Target: sulfurtransferase complex subunit TusC, from Methylococcaceae.

Target sequence: MNRSKSFVFVVRQPPFCGARNVEMLDQILAATAFDHPIDVLFLDDGVLQLLSGQRAECAGLRPLAPVLQTLEFYDVREVAAESESLAERALSADRLAVPVRLLARRDVPAWIAGHDLAVGCG

Starting binder: GKEAIIKLFDAVIEAVKKNPKNYREPFQFLINGLAEYKKKEPKEYKKHFDELPKHFLKKLKKLAKSPEGKFFRDIHERFVGKNGKDSLLN

Here is the predicted structure of the unmutated complex.
């Protein structure tokens, strides 16, 4: 079987970004349907997408908690978050809605470059 | 339980086949249903975790090959076709 190109979806925007989140879901579904390995990386305000939807609603943000809770059904291999982005927002990994792989900021460019394709969601 | 979620998968696939232009609504319904199942029956959800995704993915791949799955092929072509795709590092 020919090797499918690997994808990393890079999320920088907070949960209220409406149409962009819908586009991300469409893109993940299409990539999964054609057997692409998929990772998702949360950076900057994107790490707020990993919180429960109730806190996002209190800040006037539209929650995506149902999507994050079902990422495993989209055949997503790894969900990663930049350690510094979490620390800058006083978030700890054990309080996120999904388990994440922690990446140091200095390692993020190389980790992204290890994928065939990178898709910005924010 | 499990059988209800499998029926949900089937219903979503059939809804998309009937109206491919509105594929997003059935998938949103699926996402919400899975989240509710996980919340209400976490032990049953975890018990079937490996099997349920495989069942869904099999149906999704079959849809992507069908005439009704053109939207999947169109989206996929944007990623890996001649036009390339957006990149945060390019």
């Amino acid at each position: 079987m020919n090797r499918s190109k690997s994808f990393v979806f890079v999320v920088r925007q907070p949960p209220f970004c409406g149409a962009r989140n819908v586009e991300m879901l469409d893109q993940i579904l299409a990539a999964t349907a054609f057997d692409h390995p998929i990772d998702v990386l949360f950076l900057d305000d994107g790490v707020l997408q990993l919180l429960s939807g109730q806190r996002a609603e209190c800040a006037g943000l539209r929650p995506l908690a149902p999507v994050l809770q079902t990422l495993e059904f989209y055949d997503v291999r790894e969900v990663a978050a930049e350690s510094e982005s979490l620390a800058e927002r006083a978030l700890s990994a054990d309080r996120l809605a999904v388990p994440v792989r922690l990446l140091a900021r200095r390692d993020v460019p190389a980790w992204i470059a290890g994928h065939d394709l990178a898709v910005g969601c924010g | 339980g499990k059988e209800a979620i499998i029926k949900l998968f089937d219903a979503v696939i059939e809804a998309v086949k009937k109206n491919p232009k509105n594929y997003r609504e059935p998938f949103q319904f699926l996402i919400n249903g899975l989240a509710e199942y996980k919340k209400k029956e976490p032990k049953e959800y975890k018990k079937h975790f490996d099997e349920l995704p495989k069942h869904f993915l099999k149906k999704l791949k079959k849809l992507a090959k069908s005439p009704e799955g053109k939207f999947f092929r169109d989206i996929h072509e944007r990623f890996v076709g001649k036009n390339g795709k957006d990149s945060l590092l390019n």

All structures and the effects of all edits are computational predictions, not measurements.

## Mutant 1

Problem: How does Tyr45Glu affect the starting binder's predicted binding?

Solution: It doesn't, really. On helix 3, Tyr45 hydrogen-bonds to target Glu72 and rests against target Phe73. Glutamate makes no lasting contact, so these interactions seem dispensable. The starting binder remains the current lead.

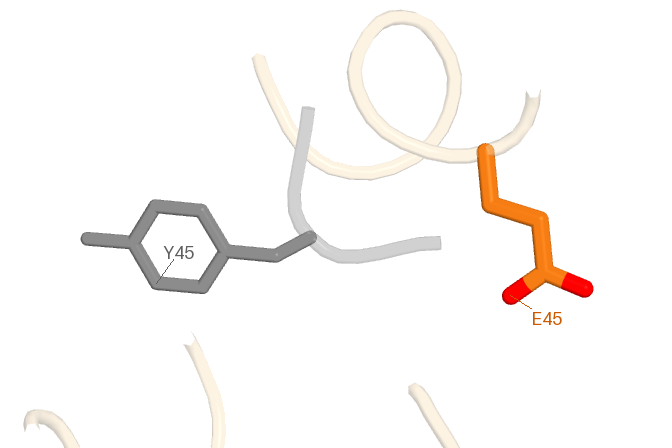
Tyr45Glu, with the old side chain gray and the new orange; target residues, blue elsewhere, are too distant to appear. In every panel, a dashed line is a polar contact in that particular model; the text goes by what most predictions agree on, which may be fewer bonds.

## Mutant 2

Problem: Before His76Leu goes on the order sheet, is it expected to hurt binding?

Solution: Yes, predicted binding suffers badly. His76, on helix 4, touches target Phe34 and hydrogen-bonds to target His36. Leucine cannot form that bond, which may explain why the mutant has no reliable placement.

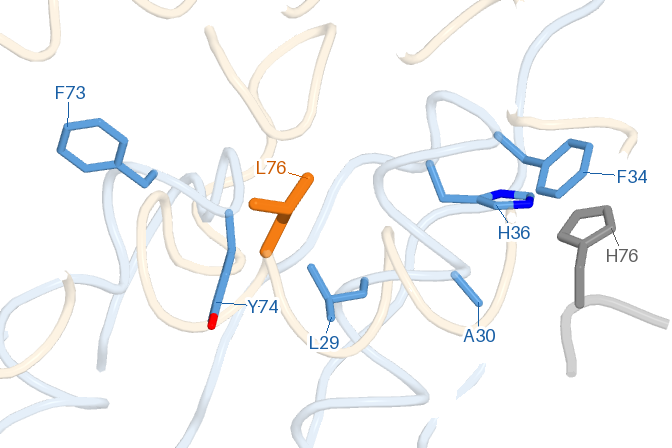
His76Leu, overlaid on the current lead near target Phe34 and His36.

## Mutant 3

Problem: Does Arg24Trp+Leu60Ile hurt or help predicted binding?

Solution: It hurts greatly, leaving the binding mode uncertain. Arg24 (helix 2) forms a salt bridge with target Asp26, and Leu60 (helix 3) meets target Ala33. Lost charge, altered shape or both could be responsible.

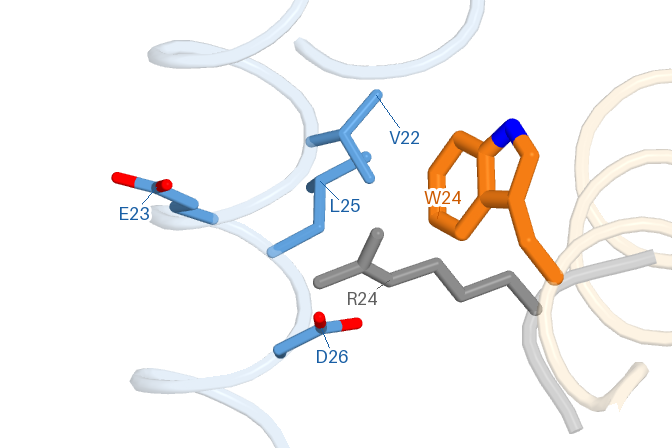
Arg24Trp, overlaid near target Val22 and Asp26.

## Mutant 4

Problem: Does Tyr45Arg strengthen predicted binding?

Solution: No, it gets far weaker, and no dependable complex emerges. Since glutamate is tolerated here, arginine's length or positive charge probably matters more than losing the tyrosine. The contacts do not explain why.

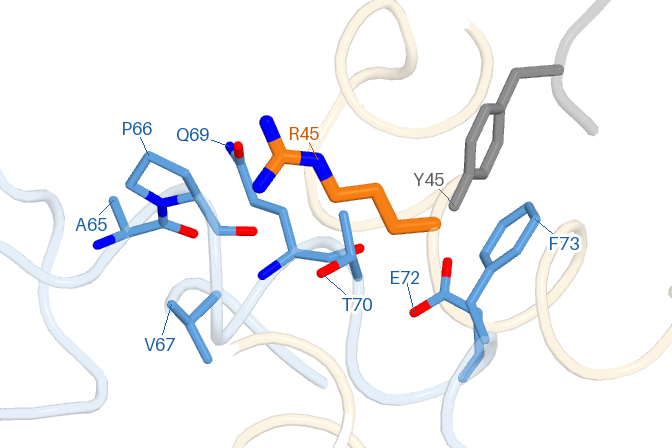
Tyr45Arg, overlaid near target Gln69, Glu72 and Phe73.

## Mutant 5

Problem: How is modelled binding affected by Phe72Asn+Ile75Asn?

Solution: Very negatively, with no convincing fit. Between them, these helix 4 residues cover target Gln27, Leu29 and Ala30. Small, polar asparagines probably suit this largely nonpolar patch poorly, though neither edit is tested alone.

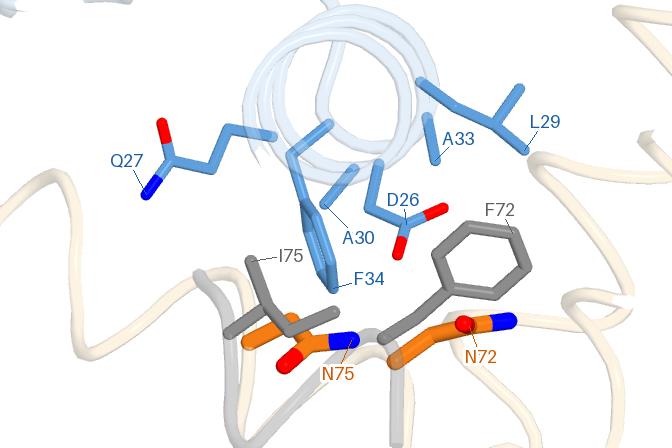
Phe72Asn+Ile75Asn beside target Gln27, Leu29 and Ala30.

## Mutant 6

Problem: Before ordering Leu60Ala, should we expect it to hurt binding?

Solution: Yes, predicted binding suffers, and the binder's position becomes uncertain. Leu60 reaches target Ala33, and trimming it to a methyl group likely leaves a gap.

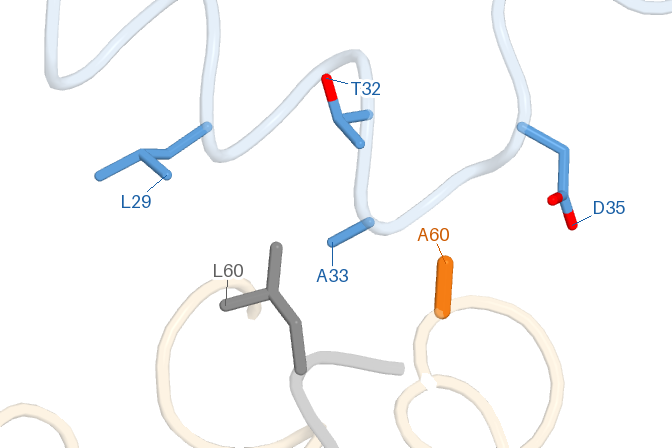
Leu60Ala, overlaid near target Leu29, Thr32 and Ala33.

## Mutant 7

Problem: Is Phe9Tyr+Arg73Gln predicted to hurt or help binding?

Solution: It hurts severely, with no trustworthy arrangement. Binder Phe9 (helix 1) lies against target Phe73, and binder Arg73 (helix 4) against target Phe34. Burying a new hydroxyl or shortening the arginine could be costly, but the effects cannot be separated.

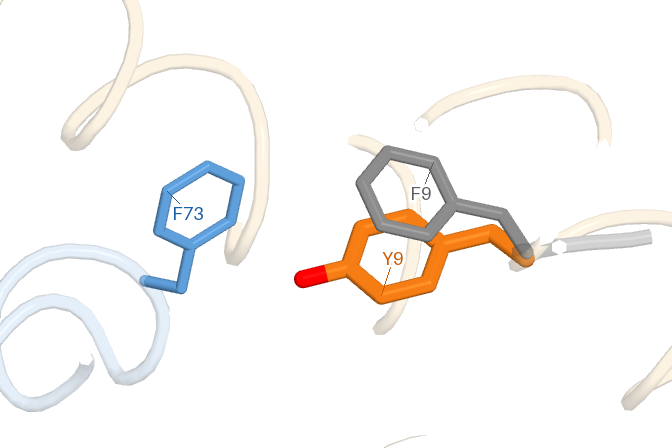
Phe9Tyr, overlaid near target Phe73.

## Mutant 8

Problem: Does Phe9Pro+Ile75Val strengthen computed binding?

Solution: No, it gets weaker, and the complex is poorly defined. Proline removes the ring facing target Phe73 and may distort helix 1, while valine offers less bulk to target Gln27 and Ala30. Either could contribute.

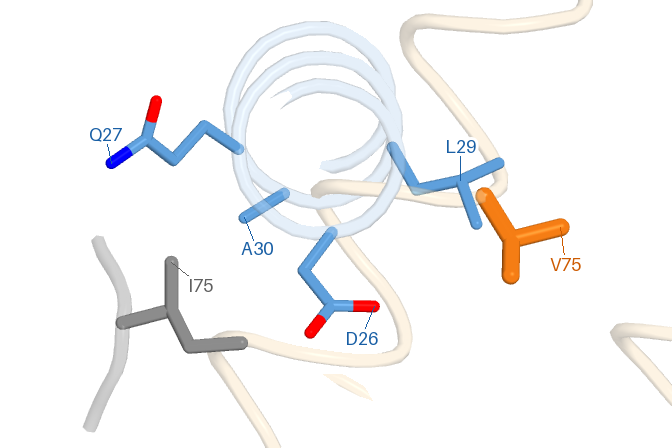
Ile75Val, overlaid near target Gln27 and Ala30.

## Mutant 9

Problem: How is predicted binding affected by Pro53Lys?

Solution: Positively, and this mutant becomes the current lead. Pro53, on helix 3, touches only target Phe73. Lysine keeps that contact, adding a salt bridge to target Asp75 and a hydrogen bond to the backbone of target Glu72. Binder Phe49 also gains contact with Phe73. Charge pairing probably helps, and removing proline may steady the helix.

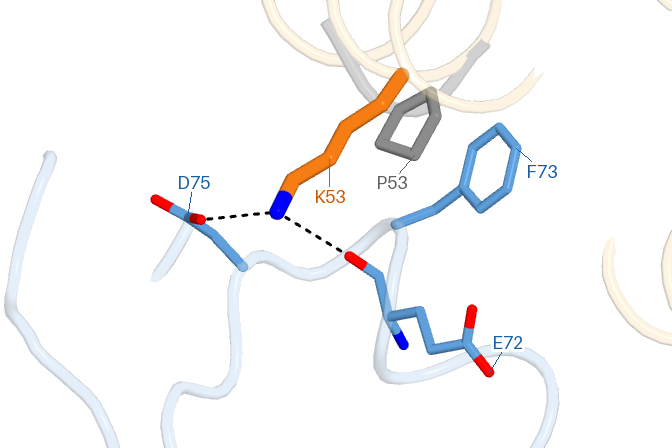
Pro53Lys with target Glu72, Phe73 and Asp75.

## Mutant 10

Problem: Before Phe49Ser is ordered, does it hurt predicted binding?

Solution: No, it is essentially neutral, and the current lead stands. Phe49, on helix 3, presses against target Glu72 and Phe73, whereas serine only grazes Phe73. The ring's packing apparently adds little.

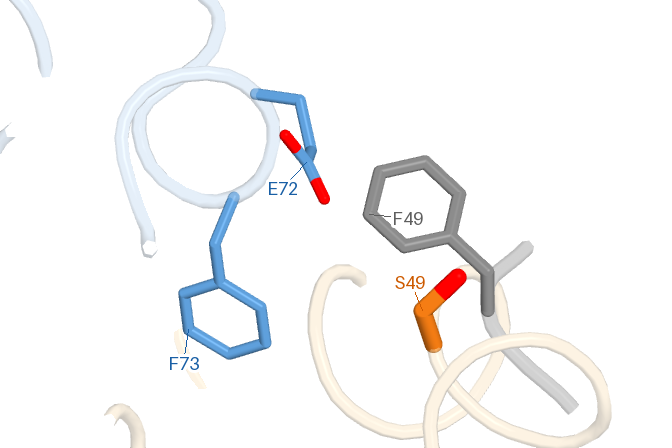
Phe49Ser beside target Glu72 and Phe73.

## Mutant 11

Problem: Does Gly84Phe hurt or help modelled binding?

Solution: Neither, so it is not kept. This loop position holds no steady target contact as glycine or phenylalanine, and contact shifts elsewhere bring no net gain.

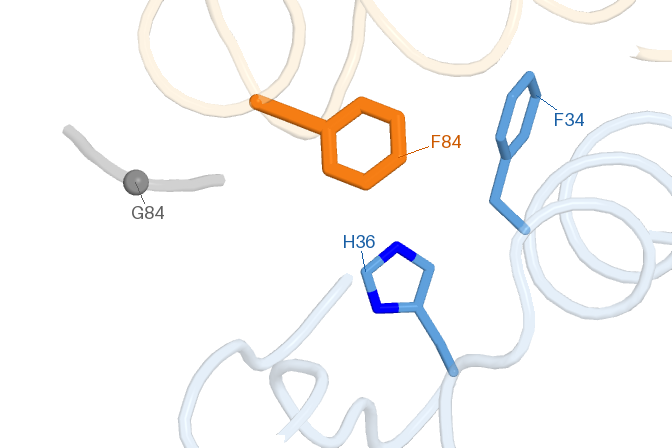
Gly84Phe with target Phe34 and His36.

## Mutant 12

Problem: Does Leu88Phe strengthen predicted binding?

Solution: No, it stays about the same, and the edit is dropped. Neither side chain engages the target consistently from this loop. Binder Lys38 loses its salt bridge to target Glu72 without evident cost.

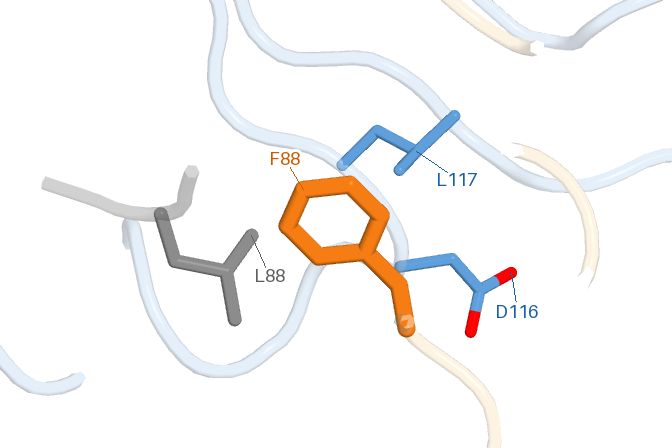
Leu88Phe with target Asp116 and Leu117.

## Mutant 13

Problem: How is computed binding affected by Arg73Val?

Solution: Positively, and the edit joins Pro53Lys in the current lead. Arginine leans on target Phe34, which valine merely brushes, so direct contact does not explain the gain. Binder Phe72 replaces Ala64 against Phe34, and binder Ile31 and Tyr45 reach target Gln69, suggesting that the interface settles differently.

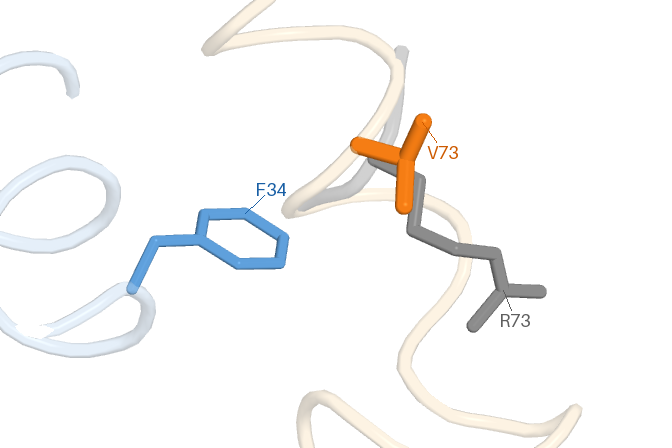
Arg73Val beside target Phe34.

## Mutant 14

Problem: Before Phe9Ile+Phe79Leu goes on the order sheet, does it hurt predicted binding?

Solution: No, it actually helps greatly, and both edits enter the current lead. Binder Ile9 only skims target Phe73, where phenylalanine packs. On helix 4, Leu79 keeps target Phe7, Gln27 and Val119 but releases target Phe9. Binder Leu34 gains a backbone hydrogen bond to target Gln69. Smaller hydrophobic side chains may let the helices seat better, though neither edit can take sole credit.

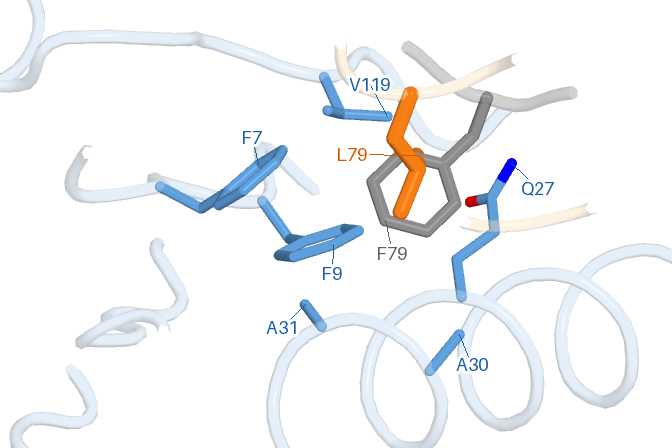
Phe79Leu among target Phe7, Phe9, Gln27 and Val119.

## Mutant 15

Problem: Does Val73Arg hurt or help predicted binding?

Solution: Neither, so valine stays. Arginine restores fuller contact with target Phe34 to no benefit. Valine's earlier advantage therefore seems to depend on the surrounding sequence.

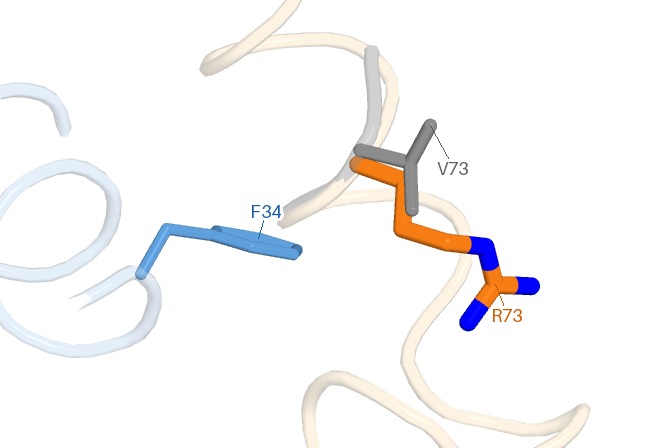
Val73Arg beside target Phe34.

## Mutant 16

Problem: Does Leu88Tyr strengthen modelled binding?

Solution: No, it stays about the same, and the current lead holds. Unlike leucine, Tyr88 sits against target Ala118, and their backbones share a hydrogen bond. The cost of ordering a loop may offset these contacts.

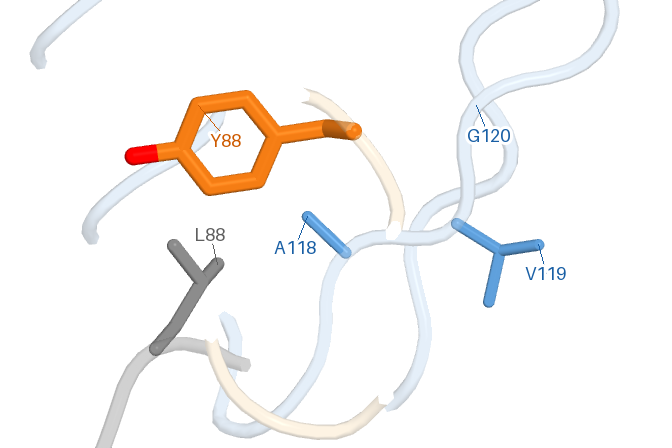
Leu88Tyr with target Ala118, Val119 and Gly120.

## What the predictions favor

The best design is mutant 14, carrying Phe9Ile+Pro53Lys+Arg73Val+Phe79Leu, with far better predicted binding than the starting binder.

Final sequence: GKEAIIKLIDAVIEAVKKNPKNYREPFQFLINGLAEYKKKEPKEYKKHFDELKKHFLKKLKKLAKSPEGKFFVDIHERLVGKNGKDSLLN

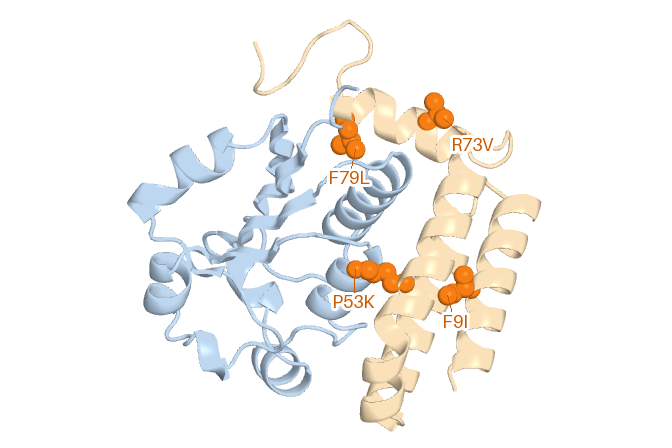
The final complex, with the target pale blue, the binder pale orange and changed side chains as orange spheres.

The predictions favor a hydrophobic center. Binder Phe27, Leu60, Phe72 and Ile75 cover target Leu29, Ala30 and Ala33, while binder Ile31, Leu34 and Phe56 meet target Phe73 and Tyr74. Leu79, facing target Phe7 and Val119, and Ile9 are favored as a pair over two phenylalanines.

Around that center, they favor matched polar partners, most clearly binder Lys53 for target Asp75 and binder His76 for target His36. Binder Arg24 and Lys61 pair with target Asp26 and Asp35, though neither is tested alone.

They disfavor arginine at binder position 45, alanine at 60, leucine at 76 and paired asparagines at 72 and 75. Aromatic residues at loop positions 84 and 88 offer no predicted gain.